Client: The target is a MoaD/ThiS family protein from Halobacteriales.

Target sequence: MHWKLFATVADAAGERELTLDLGDEATVRDALDALFERHPELSDVVLDDEGDLREHMTLLCGETNPFLDGRGFDEPVGEDETLALFPPVSGVNDRSGRLRGRSRGRRRCRPARARRR

Starting binder: PSFRELAEEAIEALLEEDGEDADYSIEGDTGTVTTKDGETVEVRFFQAKDQFYVDYRNTIYAFEIQ

A model of the two together, with the target as the first chain:
Amino acid sequence: MHWKLFATVADAAGERELTLDLGDEATVRDALDALFERHPELSDVVLDDEGDLREHMTLLCGETNPFLDGRGFDEPVGEDETLALFPPVSGVNDRSGRLRGRSRGRRRCRPARARRR
Amino acid sequence: PSFRELAEEAIEALLEEDGEDADYSIEGDTGTVTTKDGETVEVRFFQAKDQFYVDYRNTIYAFEIQ
């Protein structure tokens, strides 16, 4: 399985990605335990004093948050699964918007130096 | 829309909002922003269902995919 760590989580760990072999029948709990074995400092960043995921921490297993729409810590993790951890989303109201990708909003304009100099 | 198209749209929106004249390049799920002063800043992208996340300067921005 693959961990992708973002923002302050990545800074705390000192790496952005790692690959772990958890074998068959691994769960999100097993993946977190293995992550914390490598980076003990992350346990306090990610979990609260009760051992639950901190309220605004986001964990994705593939494209799904198992704590919102799954089995939480018991969610199965495939051998090639990617898990993502990132801190609270911020700037949502300031800089976040909608991505269109449809014909009405299909402009492919780039900042002045993106393609050529 | 492809992952690359979403990433280009997202980073252009962030740079436009700052009014910053910067170059960027994207390779896979990672990008680089080069500011006018020559500073290089990494940007990372992550898509999940109808959400597109951007990690820029240690801030996570969320975009809704239409």
């Amino acid at each position: 399985m693959h961990w992708k760590l973002f923002a302050t989580v990545a800074d705390a760990a000192g790496e952005r990605e790692l690959t772990l072999d958890l074998g068959d029948e691994a769960t999100v709990r097993d993946a977190l335990d293995a992550l914390f074995e490598r980076h003990p400092e992350l346990s306090d960043v990610v979990l609260d004093d009760e051992g639950d995921l901190r309220e605004h921490m986001t964990l994705l297993c593939g494209e799904t948050n198992p704590f919102l729409d799954g089995r939480g810590f018991d969610e199965p993790v495939g051998e090639d699964e990617t898990l993502a951890l990132f801190p609270p989303v911020s700037g949502v109201n300031d800089r976040s918007g909608r991505l269109r990708g449809r014909s009405r909003g299909r402009r492919r304009c780039r900042p002045a130096r993106a393609r050529r100099r | 829309p492809s992952f690359r198209e979403l990433a280009e749209e997202a980073i252009e929106a962030l740079l436009e909002e700052d009014g910053e004249d910067a170059d960027y390049s994207i390779e896979g799920d990672t990008g680089t922003v080069t500011t006018k002063d020559g500073e290089t800043v990494e940007v990372r992208f992550f898509q999940a269902k109808d959400q597109f996340y951007v990690d820029y300067r240690n801030t996570i921005y969320a975009f809704e995919i239409q």

Consultant: All structures and binding outcomes here are computer predictions, not measurements.

Client: I'm planning to introduce L14Y/D23I into the binder, where neither residue has a steady target contact. What happens to binding?

Consultant: Predicted binding stays about the same, so we keep the starting design. Y14 only grazes target R95, and I23 target R110, probably too lightly to matter.

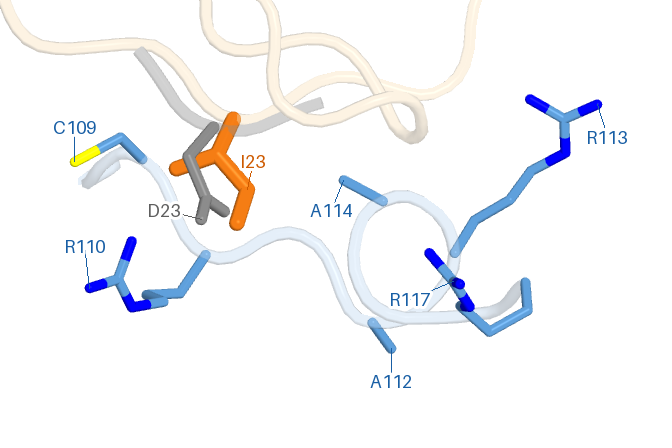
D23I near target C109 and R110, with old side chains gray, new ones orange and target residues blue. The close-ups each come from a single predicted structure, whose polar contacts are dashed; the text follows the consensus of the predictions, so the two can differ.

Client: Is E16R/D21E predicted to bind less or more avidly than the starting design? Neither original residue holds the target.

Consultant: More avidly, by prediction, making it the best design so far. The binder shifts, with E21 against target P111 and R16 brushing target C109 and R110. Added contact with this C-terminal tail may explain the gain.

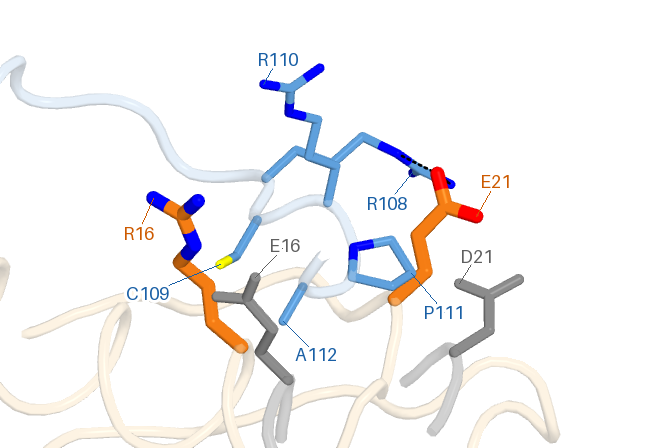
E16R/D21E near target C109, R110 and P111.

Client: Would E21R/R44S/E64V be expected to raise or lower binding? E21 touches target P111, R44 target L5, F6 and R16, and E64 target G97, R98 and L99.

Consultant: Lower it sharply, the predictions say. In a shifted pose, R21 disengages, S44 keeps only target F6, and V64 moves to target R100 and R102. Losing R44's hydrogen bonds and E64's salt bridge probably contributes.

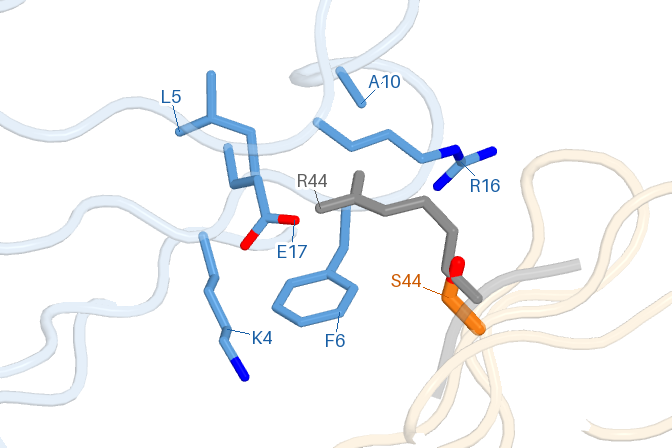
R44S near target L5, F6 and R16.

Client: If the best design so far acquires E21D/F52Y/I60Y, which way does binding move? E21 meets target P111, F52 target L99, and I60 target A7, F86, P87, V89 and S90.

Consultant: Far downward, in the modelling. No reliable pose emerges, so there are no new contacts to interpret. Tyrosine may be awkwardly large for I60's hydrophobic site.

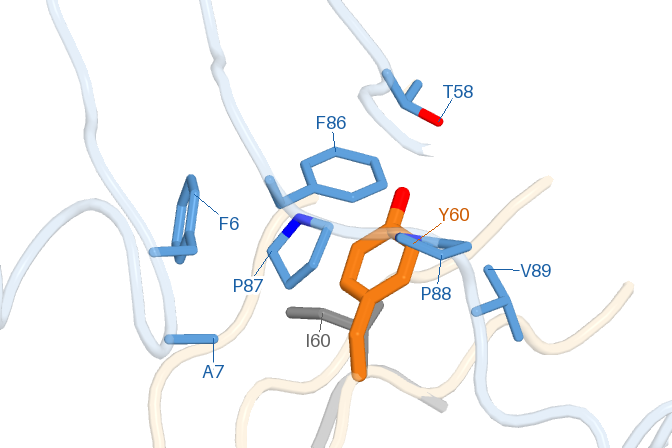
I60Y laid onto the earlier pose, near target F86, P87 and V89.

Client: Does I60V/A62V undermine what the binder does well? I60 occupies that same site, while A62 skims target V89 and G97.

Consultant: No, it improves predicted binding, and both mutations carry forward. V60 keeps target F86 and P87, and V62 lightly meets target D94 through G97. Valine suits strands, which may help here, but the contacts offer no clear explanation.

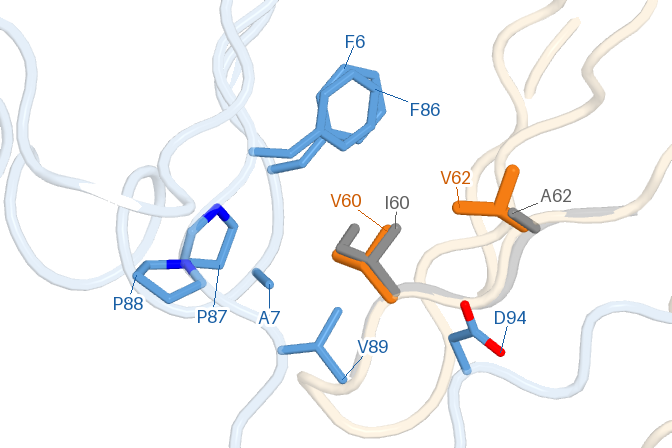
I60V/A62V near target F86, P87 and D94.

Client: Predict the effect of E12R/A48E/D55E on complex formation. E12 touches target C109, A48 touches target E63, and D55 hydrogen-bonds to target A7's backbone.

Consultant: It is predicted to be strongly disfavoured. E55 keeps that bond, but R12 approaches target R106, E48 moves to target L60, and binder K49 loses target E63. Repulsion from target R106 and E63 could be responsible.

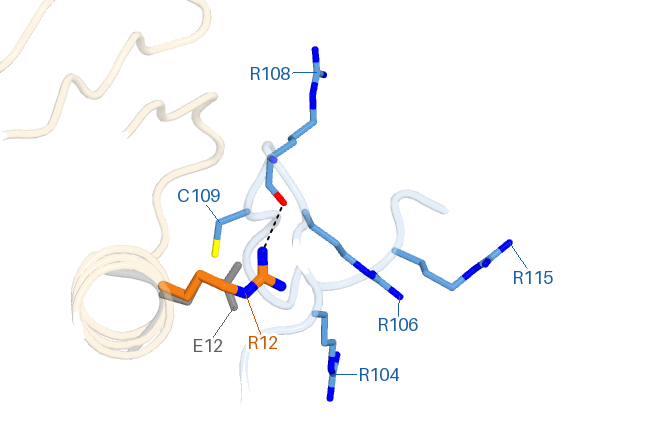
E12R near target R106, R108 and C109.

Client: I'm planning R16V/D23N/V60Y. R16 brushes the target's tail, D23 forms a salt bridge with target R108, and V60 rests on target F86 and P87. What happens?

Consultant: Predicted binding decreases. The binder shifts, V16 grazes target A114, N23 meets target P111, and Y60 adds target V89 and a hydrogen bond to target P87's backbone. These gains apparently fail to offset losses such as the salt bridge.

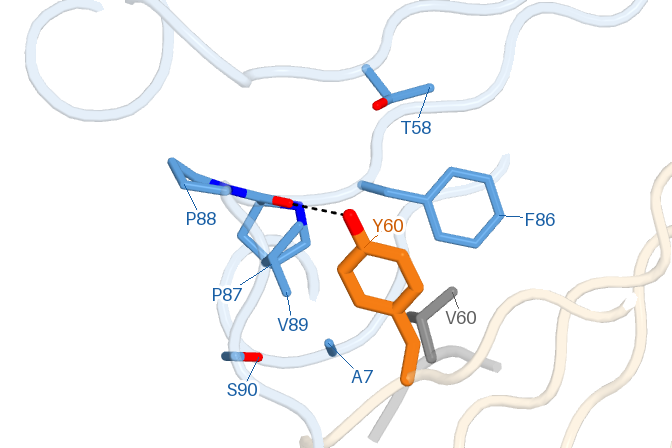
V60Y near target F86, P87 and V89.

Client: Is A10Q/D29Q/Q66W expected to bind less or more avidly? A10 touches target L99, D29 pairs with target K4, and Q66 contacts target R98 and L99's backbone.

Consultant: Much less avidly, as modelled. The pose changes, Q10 and W66 have no lasting contact, and Q29 holds target K4 by a hydrogen bond instead of a salt bridge. Both areas of the interface probably suffer.

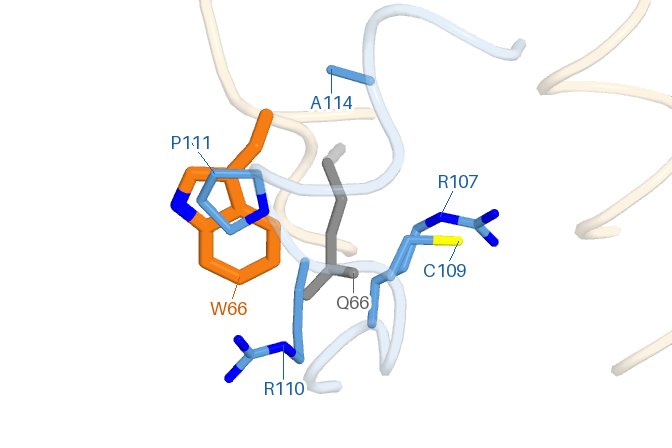
Q66W, with the old binder laid onto the new pose, near target R107, C109 and R110.

Client: Would E9R/E12R/R44D raise or lower predicted binding? E9 touches target L99 and hydrogen-bonds to the backbone just beyond it. E12 meets target C109, and R44 target L5, F6 and R16.

Consultant: It is expected to lower it. In a shifted pose, D44 gains a salt bridge to target R16 but loses the bond to target L5. Both new arginines disengage, plausibly repelled by the arginine-rich tail.

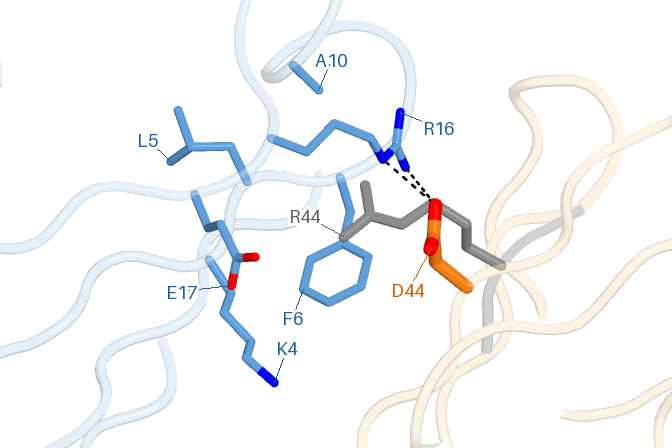
R44D near target L5, F6 and R16.

Client: Suppose the best design so far acquires A13V/R16E/Y53W. A13 has no steady contact, R16 skims the tail, and Y53 lies on target L60 and F86. Which way does binding move?

Consultant: Upward, by prediction, so all three stay. W53 also reaches target T58, E16 meets target P111, and V13 remains out of contact. A broader ring covering the target's sheet and an acid near its basic tail could each help.

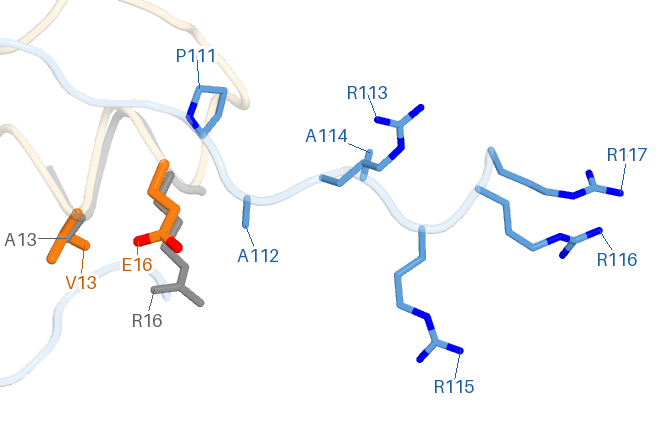
R16E/A13V near target P111, A112 and R113.

Client: Does E16K/E20Q/V62Y undermine that? E16 rests on target P111, E20 grazes target C109 and P111, and V62 brushes target N93, S96 and G97.

Consultant: Yes, predicted binding falls steeply. Y62 makes backbone hydrogen bonds with target R95 and G97, but K16 and Q20 let go. Removing acids near the basic tail may be costly, though an earlier design improved with R16, so charge alone is an incomplete explanation.

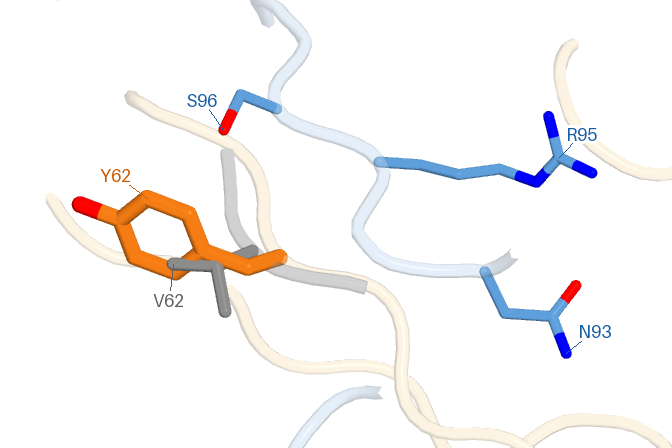
V62Y near target N93, R95 and S96.

Client: Predict how E17R/Y24F/F46Y affects complex formation. E17 pairs with target R95, Y24 hydrogen-bonds to target R106 and R107, and F46 sits among target K4, F6, L60, T82, A84 and F86.

Consultant: It is predicted to be favoured, and these mutations carry forward. Y46 retains most of that packing and hydrogen-bonds to target G62's backbone, presumably through its hydroxyl. This may outweigh F24 disengaging and R17 merely brushing target V92.

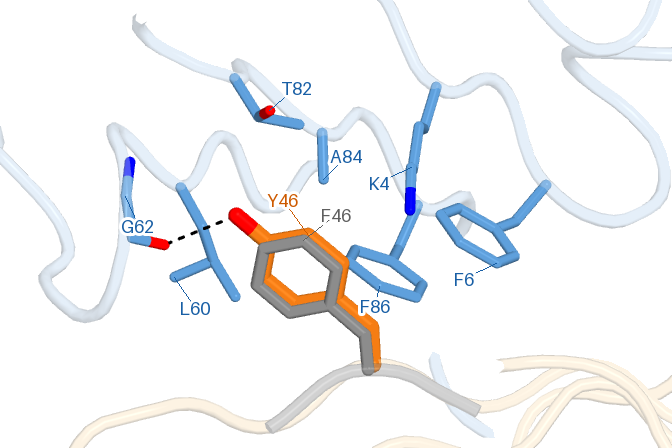
F46Y near target F6, L60, G62 and F86.

Client: I'm planning L6M/E12R/L14W, at helix positions now without steady target contacts. What happens to binding?

Consultant: Computed binding decreases greatly. The binder shifts, M6 meets target L99, R12 meets target C109, and W14 finds no partner. Those contacts don't explain the drop, although extra positive charge near the tail might.

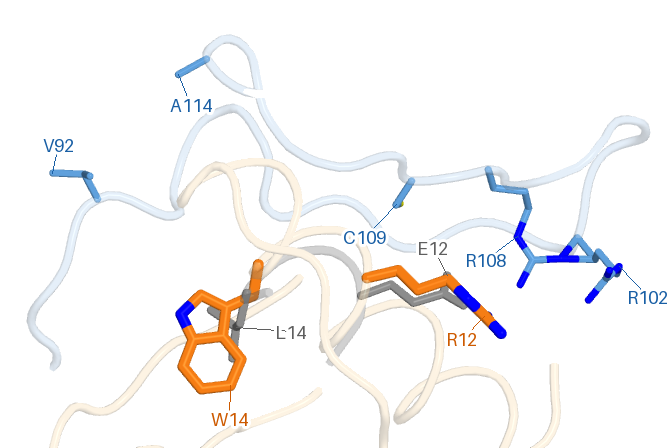
E12R/L14W near target V92, R108 and C109.

Client: Is S25E/R44D/Y46D predicted to bind less or more avidly? S25 has no steady contact, R44 holds target L5, F6 and R16, and Y46 covers the patch around target F6, L60 and F86.

Consultant: Far less avidly, by prediction, and no dependable pose appears. Replacing an aromatic ring with a short, charged side chain on a largely hydrophobic patch is a likely cause, though it isn't isolated here.

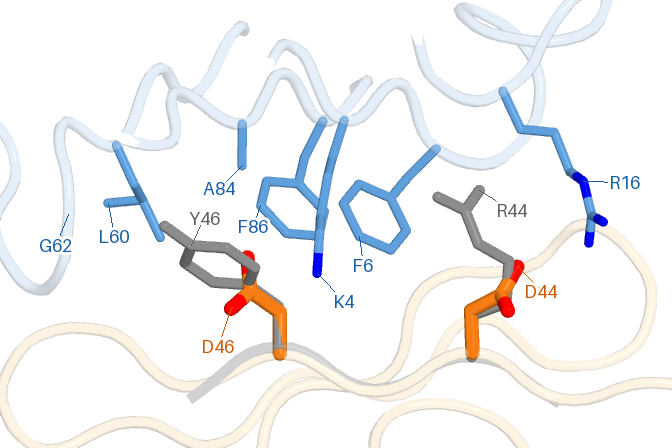
Y46D/R44D laid onto the earlier pose, near target F6, R16 and L60.

Client: Would E8F/E42Q/A48E be expected to raise or lower binding? E8 has no regular partner, E42 forms a salt bridge with target R16, and A48 grazes target L60 and E63.

Consultant: The prediction is much lower binding. F8 skims target R107, Q42 only hydrogen-bonds to target R16, and E48 lies against target L60. The missing salt bridge and a charge against leucine may both hurt.

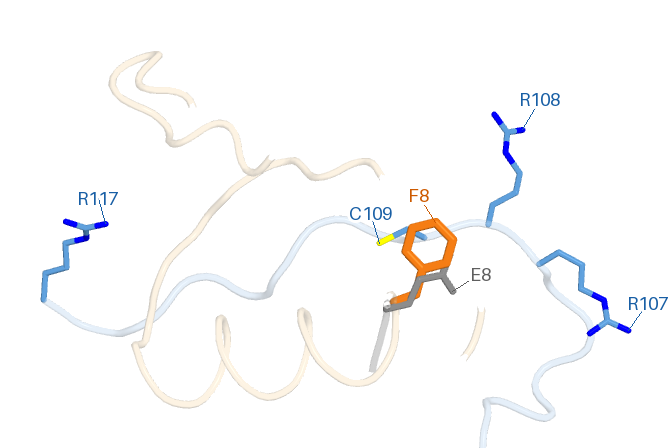
E8F near target R107, R108 and C109.

Client: If the best design so far acquires E9K/Y46F/E64R, where does binding go? E9 touches target L99, Y46 bonds to target G62 from its patch, and E64 pairs with target R95 and G97's backbone.

Consultant: Downward, as modelled. The pose shifts and K9 keeps target L99, but F46 loses the hydrogen bond, and R64 sits beside target R98 with no salt bridge. The missing hydroxyl and like-charge repulsion are plausible causes.

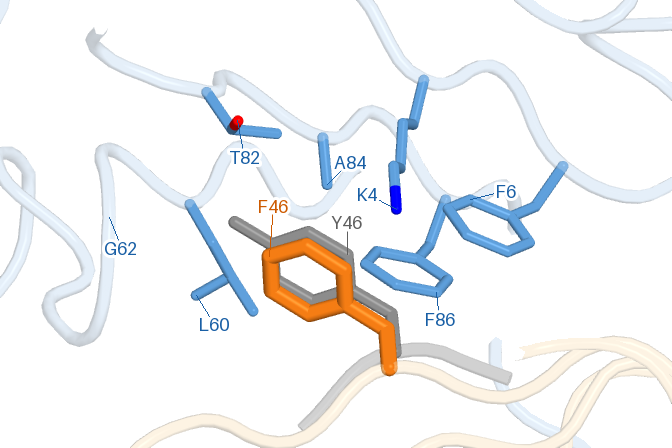
Y46F near target F6, L60 and G62.

Client: Which design is best overall?

Consultant: The one carrying A13V/E17R/D21E/Y24F/F46Y/Y53W/I60V/A62V, with position 16 back at glutamate. It is predicted to bind far better than the start, with a confidently modelled interface.

Final binder: PSFRELAEEAIEVLLERDGEEADFSIEGDTGTVTTKDGETVEVRFYQAKDQFWVDYRNTVYVFEIQ

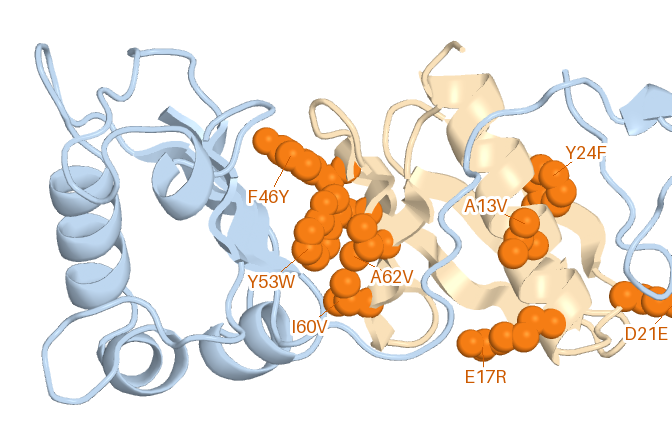
The final complex, with the target pale blue, the binder pale orange and side chains that differ from the start as orange spheres.

Client: What does this target want from a binder?

Consultant: The predictions favour aromatic rings at binder positions 46 and 53 over target F6, L60 and F86, with Y46 also bonding to target G62. Compact valines at 60 and 62 cover target F86, P87 and V89.

Around that core, binder acids D29, E42 and E64 pair with target K4, R16 and R95, respectively. Binder R44, K49 and D55 hydrogen-bond to the target's backbone, and binder N58 to target D11.

Because the mutations come in groups, individual preferences remain inferences. Still, the predictions argue against replacing R44, removing those three acids, or giving the binder arginine at 12, aspartate at 46, glutamate at 48, or tyrosine at 60 or 62.